# Reading a Loop-and-Helix Surface: A Nanobody against a Trm112 Family Protein

The target is a Trm112 family protein from Planctomycetota, possibly one domain of a longer sequence. Trm112 proteins are best known as small partners that activate methyltransferases. The binder is a nanobody, a single antibody domain that meets its target mainly through three loops, CDR1, CDR2 and CDR3. The structures here are computed, and every effect on binding comes from a structure prediction model, not a laboratory test.

Target sequence: MTHRKTNPLQRVIDLELLQLLCCPVDRSPLHEAGPDLLNAINEAIQKNALYTLSGRPVQKQVHGVLVRRDNSVGYLIHDFIPALIGEEGVDLAPFERVSLS

Starting nanobody: EVQLVESGGGLVQPGGSLRLSCTASGMKGAVLVMGWYRQAPGNQRELAATINSRDRTYYADSVKGRFTISRDKNTVYLQMNSLKPEDTAVYYCHLVLLAGGTTVEEYWGQGTQVTVSS

Predicted complex (target, then binder):
């Protein structure tokens, strides 16, 4: 309880650590997705509607998503471990209307 | 109202080909994927092929190299070549939308029969 200070968001990655992480492809900064985007991502996963950039379907629910500054690519956090590998990113273009929430 | 109109099923000999199509209309929101599931008698419905809005494709191992999924706007096609008796099934069009806010909705076609037999 006392380890989480942001409201209404629950962070999966410590903010100091997040500042050190970047996109493994273009080194752009990352931010953590808000709850609306996270929910939409997990619903899409449940319906077999989310692919990695390598074309593999995502089959496990995620605890969070790290979003590249341009909002076009996200990196998934499973079991509190971010998957910062280029081809394991997901295309966020279909979610563009949600990413601002 | 979302509507899925399927066509292209039928009876074909082993080694033959069929092309399925499914046209989606009445959508409100962003299409995440369209695709095809199939269900043989006595089996669970299984994914055959999907395509997303960026034309990324995924195929079940059982159909790789023989089936090709493609999309033109809101119509998805499944080209089925080198058909085998085990491909006999009802094929269902599948659509997943991101509708208003964060609501993810899925829709199914009525199904079209594909029969591969001598």
């Amino acid at each position: 309880m006392t380890h989480r200070k942001t409201n209404p968001l629950q962070r999966v990655i410590d903010l100091e650590l997040l500042q050190l992480l970047c996109c493994p492809v273009d080194r752009s900064p990352l931010h953590e997705a808000g709850p609306d985007l996270l929910n939409a991502i997990n619903e899409a996963i449940q319906k077999n509607a989310l692919y990695t950039l390598s074309g593999r379907p995502v089959q496990k629910q995620v605890h969070g998503v790290l979003v590249r500054r341009d909002n076009s690519v996200g990196y998934l956090i499973h079991d509190f471990i971010p998957a910062l590998i280029g081809e394991e990113g997901v295309d966020l273009a279909p979610f563009e209307r949600v990413s601002l929430s | 109202e979302v509507q899925l109109v399927e066509s292209g099923g039928g009876l074909v000999q082993p080694g033959g080909s069929l092309r399925l199509s499914c046209t989606a209309s009445g959508m409100k929101g962003a299409v995440l994927v369209m695709g095809w599931y199939r269900q043989a008698p006595g089996n669970q419905r299984e994914l055959a092929a999907t395509i997303n809005s960026r034309d990324r494709t995924y195929y079940a191992d059982s159909v790789k190299g023989r089936f090709t999924i493609s999309r033109d706007k809101n119509t998805v096609y499944l080209q089925m070549n080198s058909l085998k008796p085990e491909d006999t099934a009802v094929y269902y069009c599948h659509l997943v939308l991101l509708a208003g806010g964060t609501t993810v909705e899925e829709y199914w076609g009525q199904g079209t029969q594909v029969t591969v037999s001598s």

Residues are numbered sequentially along each chain, not by an antibody scheme.

## The site and the starting interface

The target's site joins a helix, carrying A40, E43, A44 and K47, to loops around Y51, L53 and P57 and a further stretch from D91 to V98. It is mostly greasy, with charges at D91, E43, K47 and R97.

In the starting model, the binder's CDR1 places L32 on the target's A49, P94 and F95, and V33 on its A49 and Y51. CDR2 covers the target's Y51, while the binder's R54 forms a salt bridge with the target's D91. In CDR3, V96 and V104 lie along the target's helix, L98 meets its F95 and V98, and E106 rests against its K47.

## The third loop at 98 and 106

The L98F variant's affinity probably rises above that of the start, and the mutation is carried forward. In CDR3, the binder's L98 touches the target's F95 and V98; F98 keeps both and adds A40. A larger, aromatic side chain likely suits this greasy patch better. Nearby, the binder's A30 also gains contact with the target's P94, although its T50 loses a hydrogen bond to Y51.

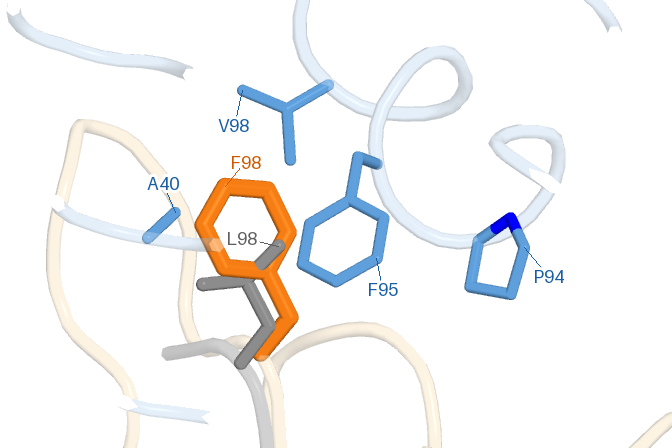
L98F, with the old side chain in gray, the new one in orange and the target's A40, P94, F95 and V98 in blue. Here and below, any dashes link polar atoms that lie close in one sampled model; a bond that most other predictions lack is treated as absent in the text.

E106Q yields a binder that, compared with the current lead, is predicted to grip the target far less firmly, so the lead remains the L98F design. The binder's E106, late in CDR3, sits against the target's K47. Glutamine is similar in size but uncharged, and the model no longer places it with confidence. Losing a negative charge beside a lysine is a likely reason.

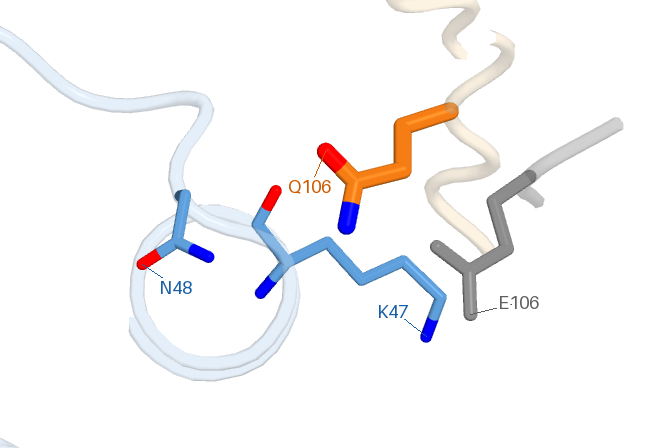
E106Q, shown with the target's K47 and N48.

## The second loop around Y51

For binding to the target, R56H is predicted to be beneficial, and it joins L98F in the current lead. In CDR2, the binder's R56 had a side-chain hydrogen bond to the backbone of the target's L53. H56 gives that up and instead packs against the target's Y51 and G55. An aromatic ring beside a tyrosine is a plausible improvement. The binder's T50 also regains its hydrogen bond to Y51, and its L47 now reaches N48.

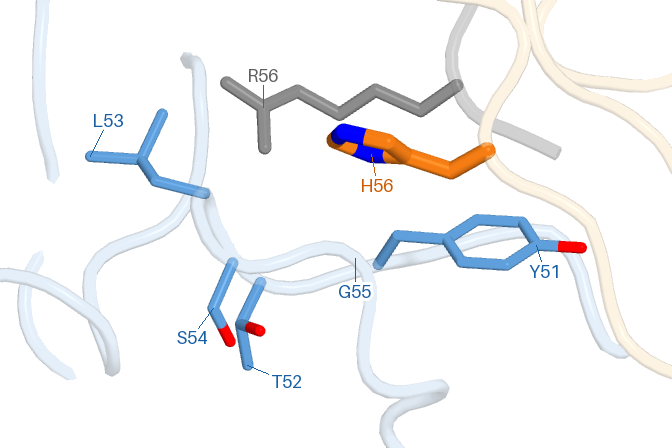
R56H, shown with the target's Y51, T52, L53, S54 and G55.

With N52I introduced, binding to the target drops, per the model, and the lead keeps N52. This CDR2 residue packs on the target's Y51 as either asparagine or isoleucine, so its own contact hardly explains the result. The differences lie around it: the binder's S53 gains a hydrogen bond to the target's D91, but Y37 loses one to N48 and T50 loses one to Y51. The polar losses may outweigh the gain.

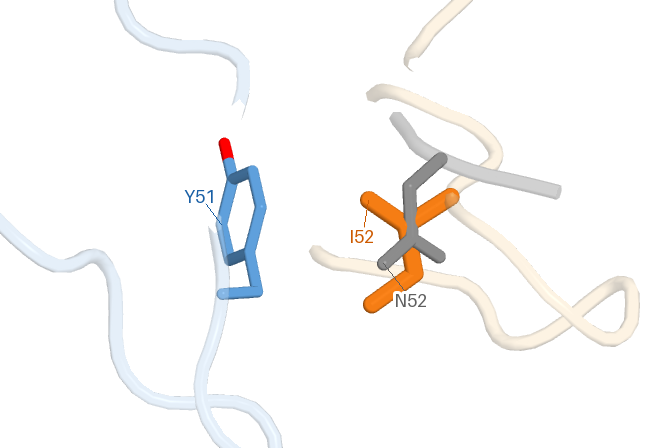
N52I, shown with the target's Y51.

## From position 102 to the first loop

The predicted binding outcome for T102I, with the current lead as the point of comparison, is a large loss, and T102 stays. In CDR3, the binder's T102 packs against the target's D36, whereas I102 makes no lasting contact with the target. A purely greasy side chain is probably a poor neighbor for an acid.

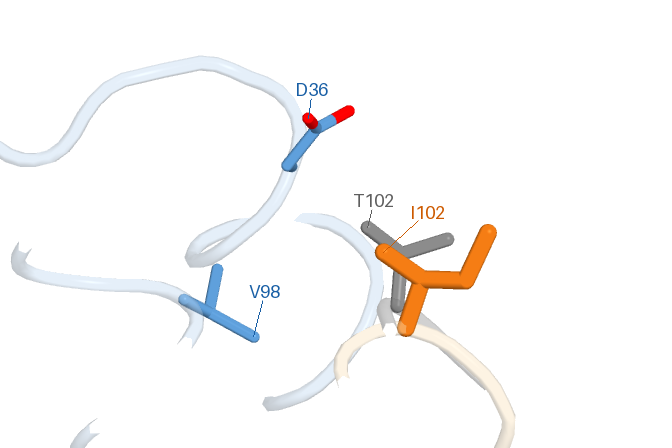
T102I, shown with the target's D36 and V98.

Now, when it comes to A30S, predicted binding to the target stays about where it was, and the lead keeps A30. This small CDR1 residue packs on the target's P94. S30 does the same and adds a side-chain hydrogen bond to that proline's backbone. Meanwhile the binder's Y58 loses a backbone hydrogen bond to the target's Y51, which may cancel the benefit.

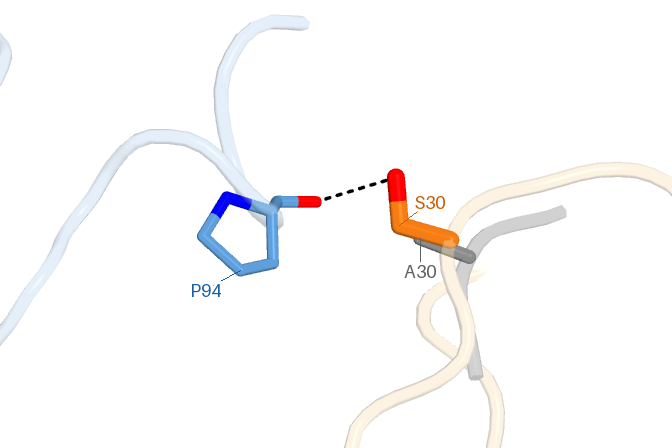
A30S, shown with the target's P94.

The L32M variant's affinity probably sinks far below that of the current lead, which retains L32. The binder's L32, in CDR1, packs on the target's A49, P94 and F95. M32 holds A49 and F95 and picks up A44, but gives up P94; the binder's A30 leaves P94 too. Both side chains are greasy, and the altered contacts only partly account for so large a predicted drop.

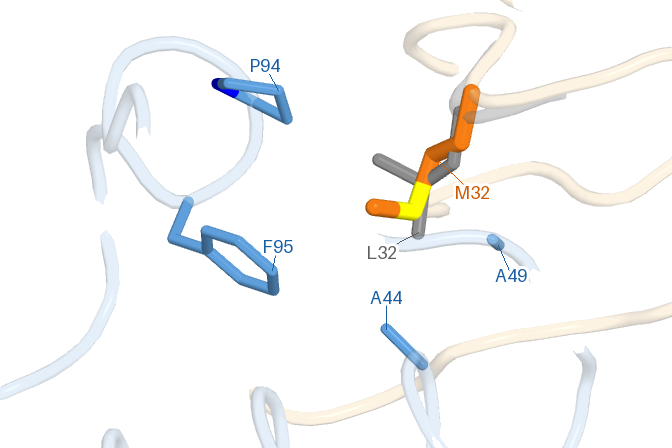
L32M, shown with the target's A44, A49, P94 and F95.

## The third loop along the helix

V96S and V104L together yield a binder that, compared with the current lead, is predicted to grip the target far less firmly; neither is kept. Both positions are in CDR3. The binder's V96 packs on the target's K47 and A49, and its V104 on A40, E43 and K47, with a backbone hydrogen bond to E43. The model places neither replacement confidently. One mutation removes greasy surface and the other adds bulk, but the pair cannot show which matters more.

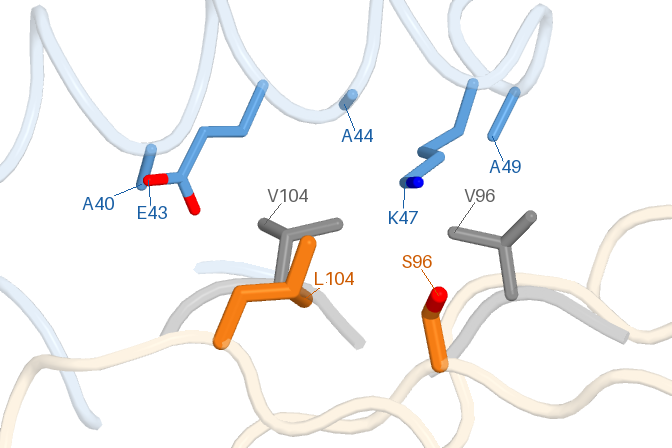
V96S and V104L, shown with the target's A40, E43, A44, K47 and A49.

For binding to the target, N52Q is predicted to be strongly harmful, and N52 stays in the lead. This returns to the CDR2 position that packs on the target's Y51. Glutamine keeps the same polar group on a longer side chain, yet the model finds no dependable placement for it. The extra length may be hard to accommodate against the tyrosine.

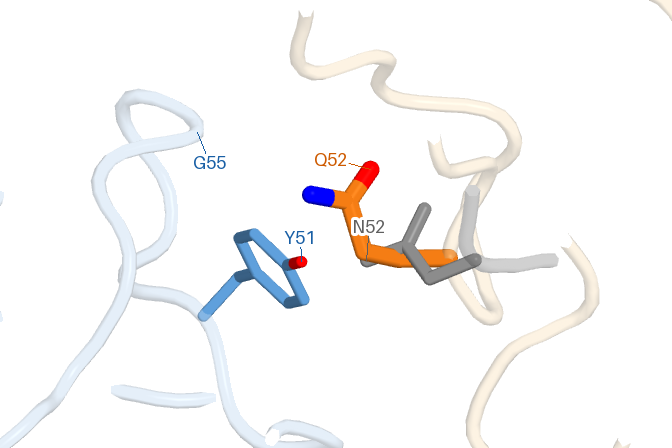
N52Q, shown with the target's Y51 and G55.

With H94L introduced, binding to the target drops, per the model, and the lead keeps H94. At the start of CDR3, the binder's H94 only grazes the target's K47, and L94 has no stable contact at all. Elsewhere, the binder's L47 loses N48 and its Y58 loses a backbone hydrogen bond to Y51. So slight a direct contact does not clearly explain the loss.

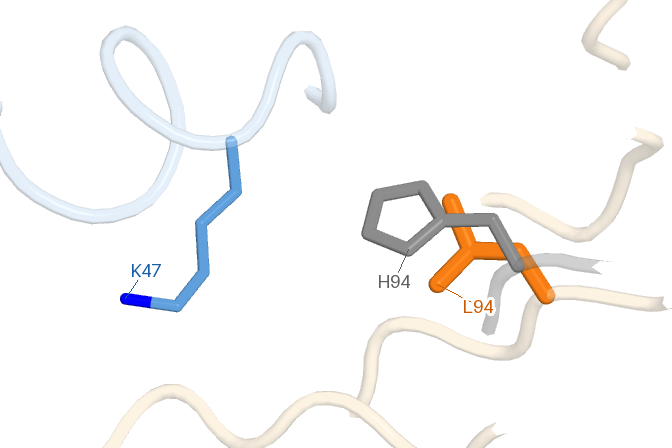
H94L, shown with the target's K47.

The predicted binding outcome for V96Y, with the current lead as the point of comparison, is a large loss, and V96 remains. Here position 96 changes alone. The binder's valine packs neatly on the target's K47 and A49, while the much larger tyrosine has no confident placement. Excess bulk is the likely problem.

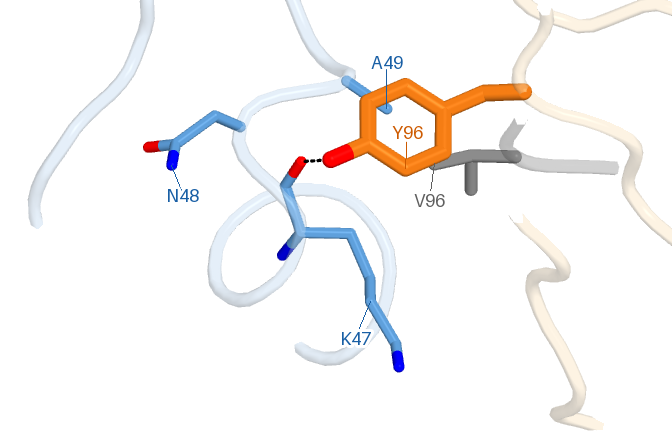
V96Y, shown with the target's K47, N48 and A49.

## Valine, asparagine and threonine contacts revisited

Now, when it comes to V33L, predicted binding to the target gets much worse, so the lead is unchanged. The binder's V33, in CDR1, touches the target's A49 and Y51. Leucine is just as greasy and only slightly larger, yet the model cannot settle it there. Size, not polarity, is the probable obstacle.

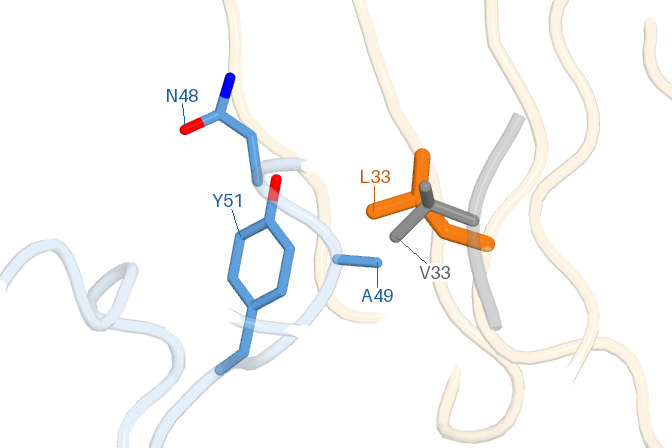
V33L, shown with the target's N48, A49 and Y51.

The affinity of the variant carrying N52Q and T102A probably sinks far below that of the current lead, which keeps both original residues. The binder's N52 packs on the target's Y51 and its T102 on D36; neither replacement is placed with confidence. N52Q alone already brings a large predicted loss, so this pair says little about T102A.

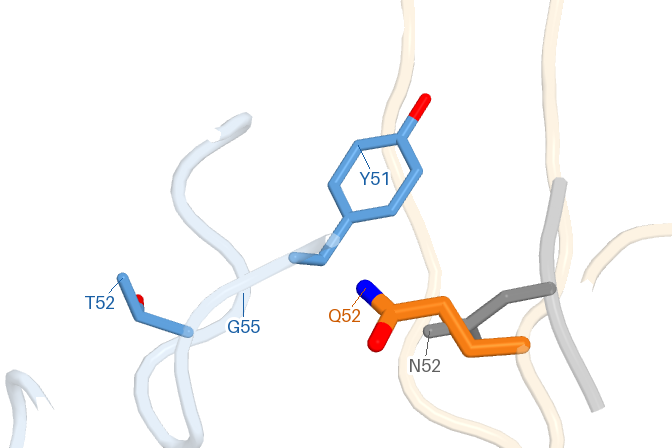
N52Q from the N52Q and T102A pair, shown with the target's Y51, T52 and G55.

V104A yields a binder that, compared with the current lead, is predicted to grip the target far less firmly, and V104 is retained. Now position 104 changes alone. A104 keeps the backbone hydrogen bond to the target's E43 and still touches that residue, but loses A40 and K47. Alanine is probably too small to cover this stretch of helix.

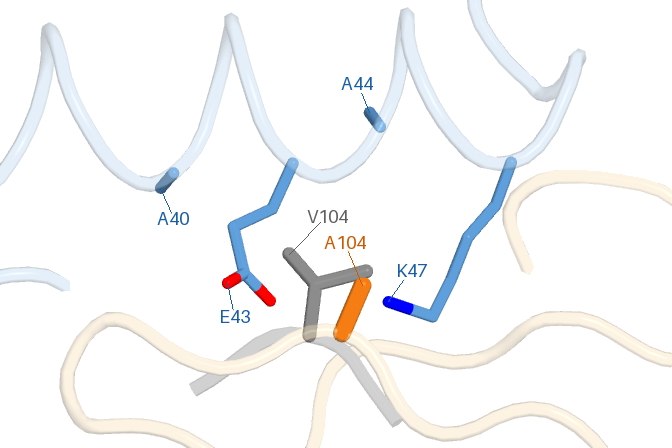
V104A, shown with the target's A40, E43, A44 and K47.

## The tip of the third loop and the second loop

For binding to the target, G100T is predicted to be beneficial, and it joins L98F and R56H in the current lead. The binder's G100, near the tip of CDR3, makes no lasting contact, and T100 merely grazes the target's R97. More changes nearby: the binder's A99 gains a backbone hydrogen bond to R97, V104 gains one to K47, and T102 reaches V98. The benefit therefore seems largely indirect.

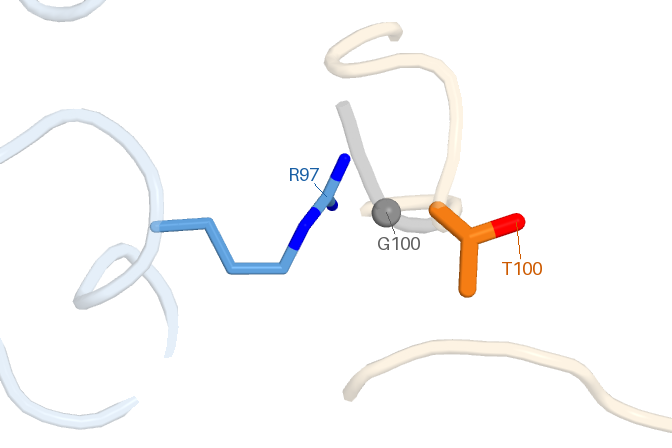
G100T, shown with the target's R97.

With N52I and H56R introduced together, binding to the target rises, per the model, and both are carried forward. I52 still packs on the target's Y51. R56, the starting residue restored, trades packing for side-chain hydrogen bonds to the backbone of T52 and L53. The binder's S53 also gains a hydrogen bond to D91, although Y37 and T50 each lose one. N52I alone was predicted to be worse in an earlier lead, before G100T, so the credit belongs to the combination.

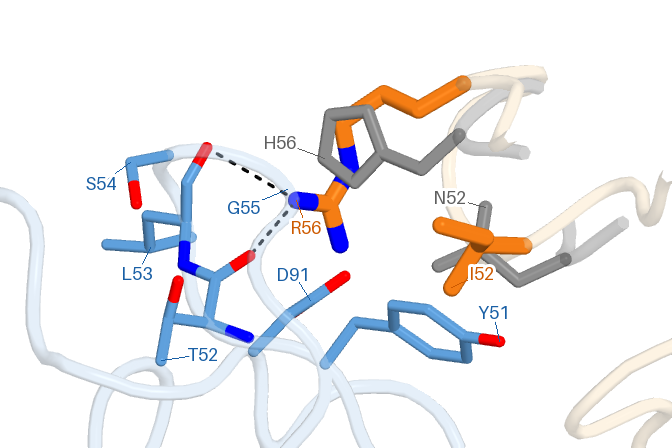
N52I and H56R, shown with the target's Y51, T52, L53, S54, G55 and D91.

The predicted binding outcome for A99E, with the current lead as the point of comparison, is a wash, and A99 stays. In CDR3, both residues make the same backbone hydrogen bond to the target's R97. The acid's opposite charge might be expected to help, but the model shows no added side-chain contact.

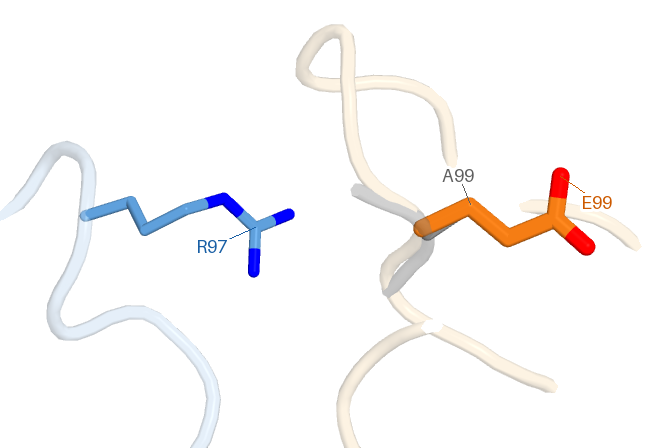
A99E, shown with the target's R97.

## The final design

The best design overall is the one carrying L98F, N52I and G100T, with R56 as at the start. It is predicted to bind far better than the starting nanobody, in a confidently modelled interface.

Final nanobody: EVQLVESGGGLVQPGGSLRLSCTASGMKGAVLVMGWYRQAPGNQRELAATIISRDRTYYADSVKGRFTISRDKNTVYLQMNSLKPEDTAVYYCHLVLFATGTTVEEYWGQGTQVTVSS

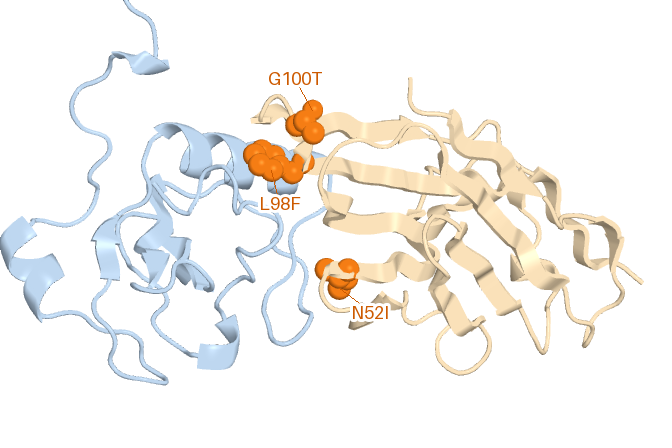
The whole final complex, with the target in pale blue, the binder in pale orange and side chains that differ from the start as orange spheres.

## What this target wants from a binder

The predictions favor compact, greasy side chains where the binder meets the target's helix and the adjoining loop. Valine is preferred at 33, 96 and 104: leucine at 33 and tyrosine at 96 appear too large, and alanine at 104 too small. Leucine is favored over methionine at 32, and an aromatic ring over leucine at 98, against the target's F95 and V98.

Charge and polarity matter at the edges. An acid at 106 suits the target's K47, and threonine at 102 is favored over isoleucine; alanine there remains unresolved. The modelled salt bridge from the binder's R54 to the target's D91 persists in the final design, though position 54 was never varied.

Position 52 should avoid glutamine. Isoleucine there depends on its surroundings: it looks unfavorable beside H56 and favorable with R56 and T100 present. Either arginine or histidine can serve at 56, depending on the same context. Threonine is favored over glycine at 100, and histidine over leucine at 94, for reasons the contacts leave unclear. Positions 30 and 99 appear tolerant of the changes seen here.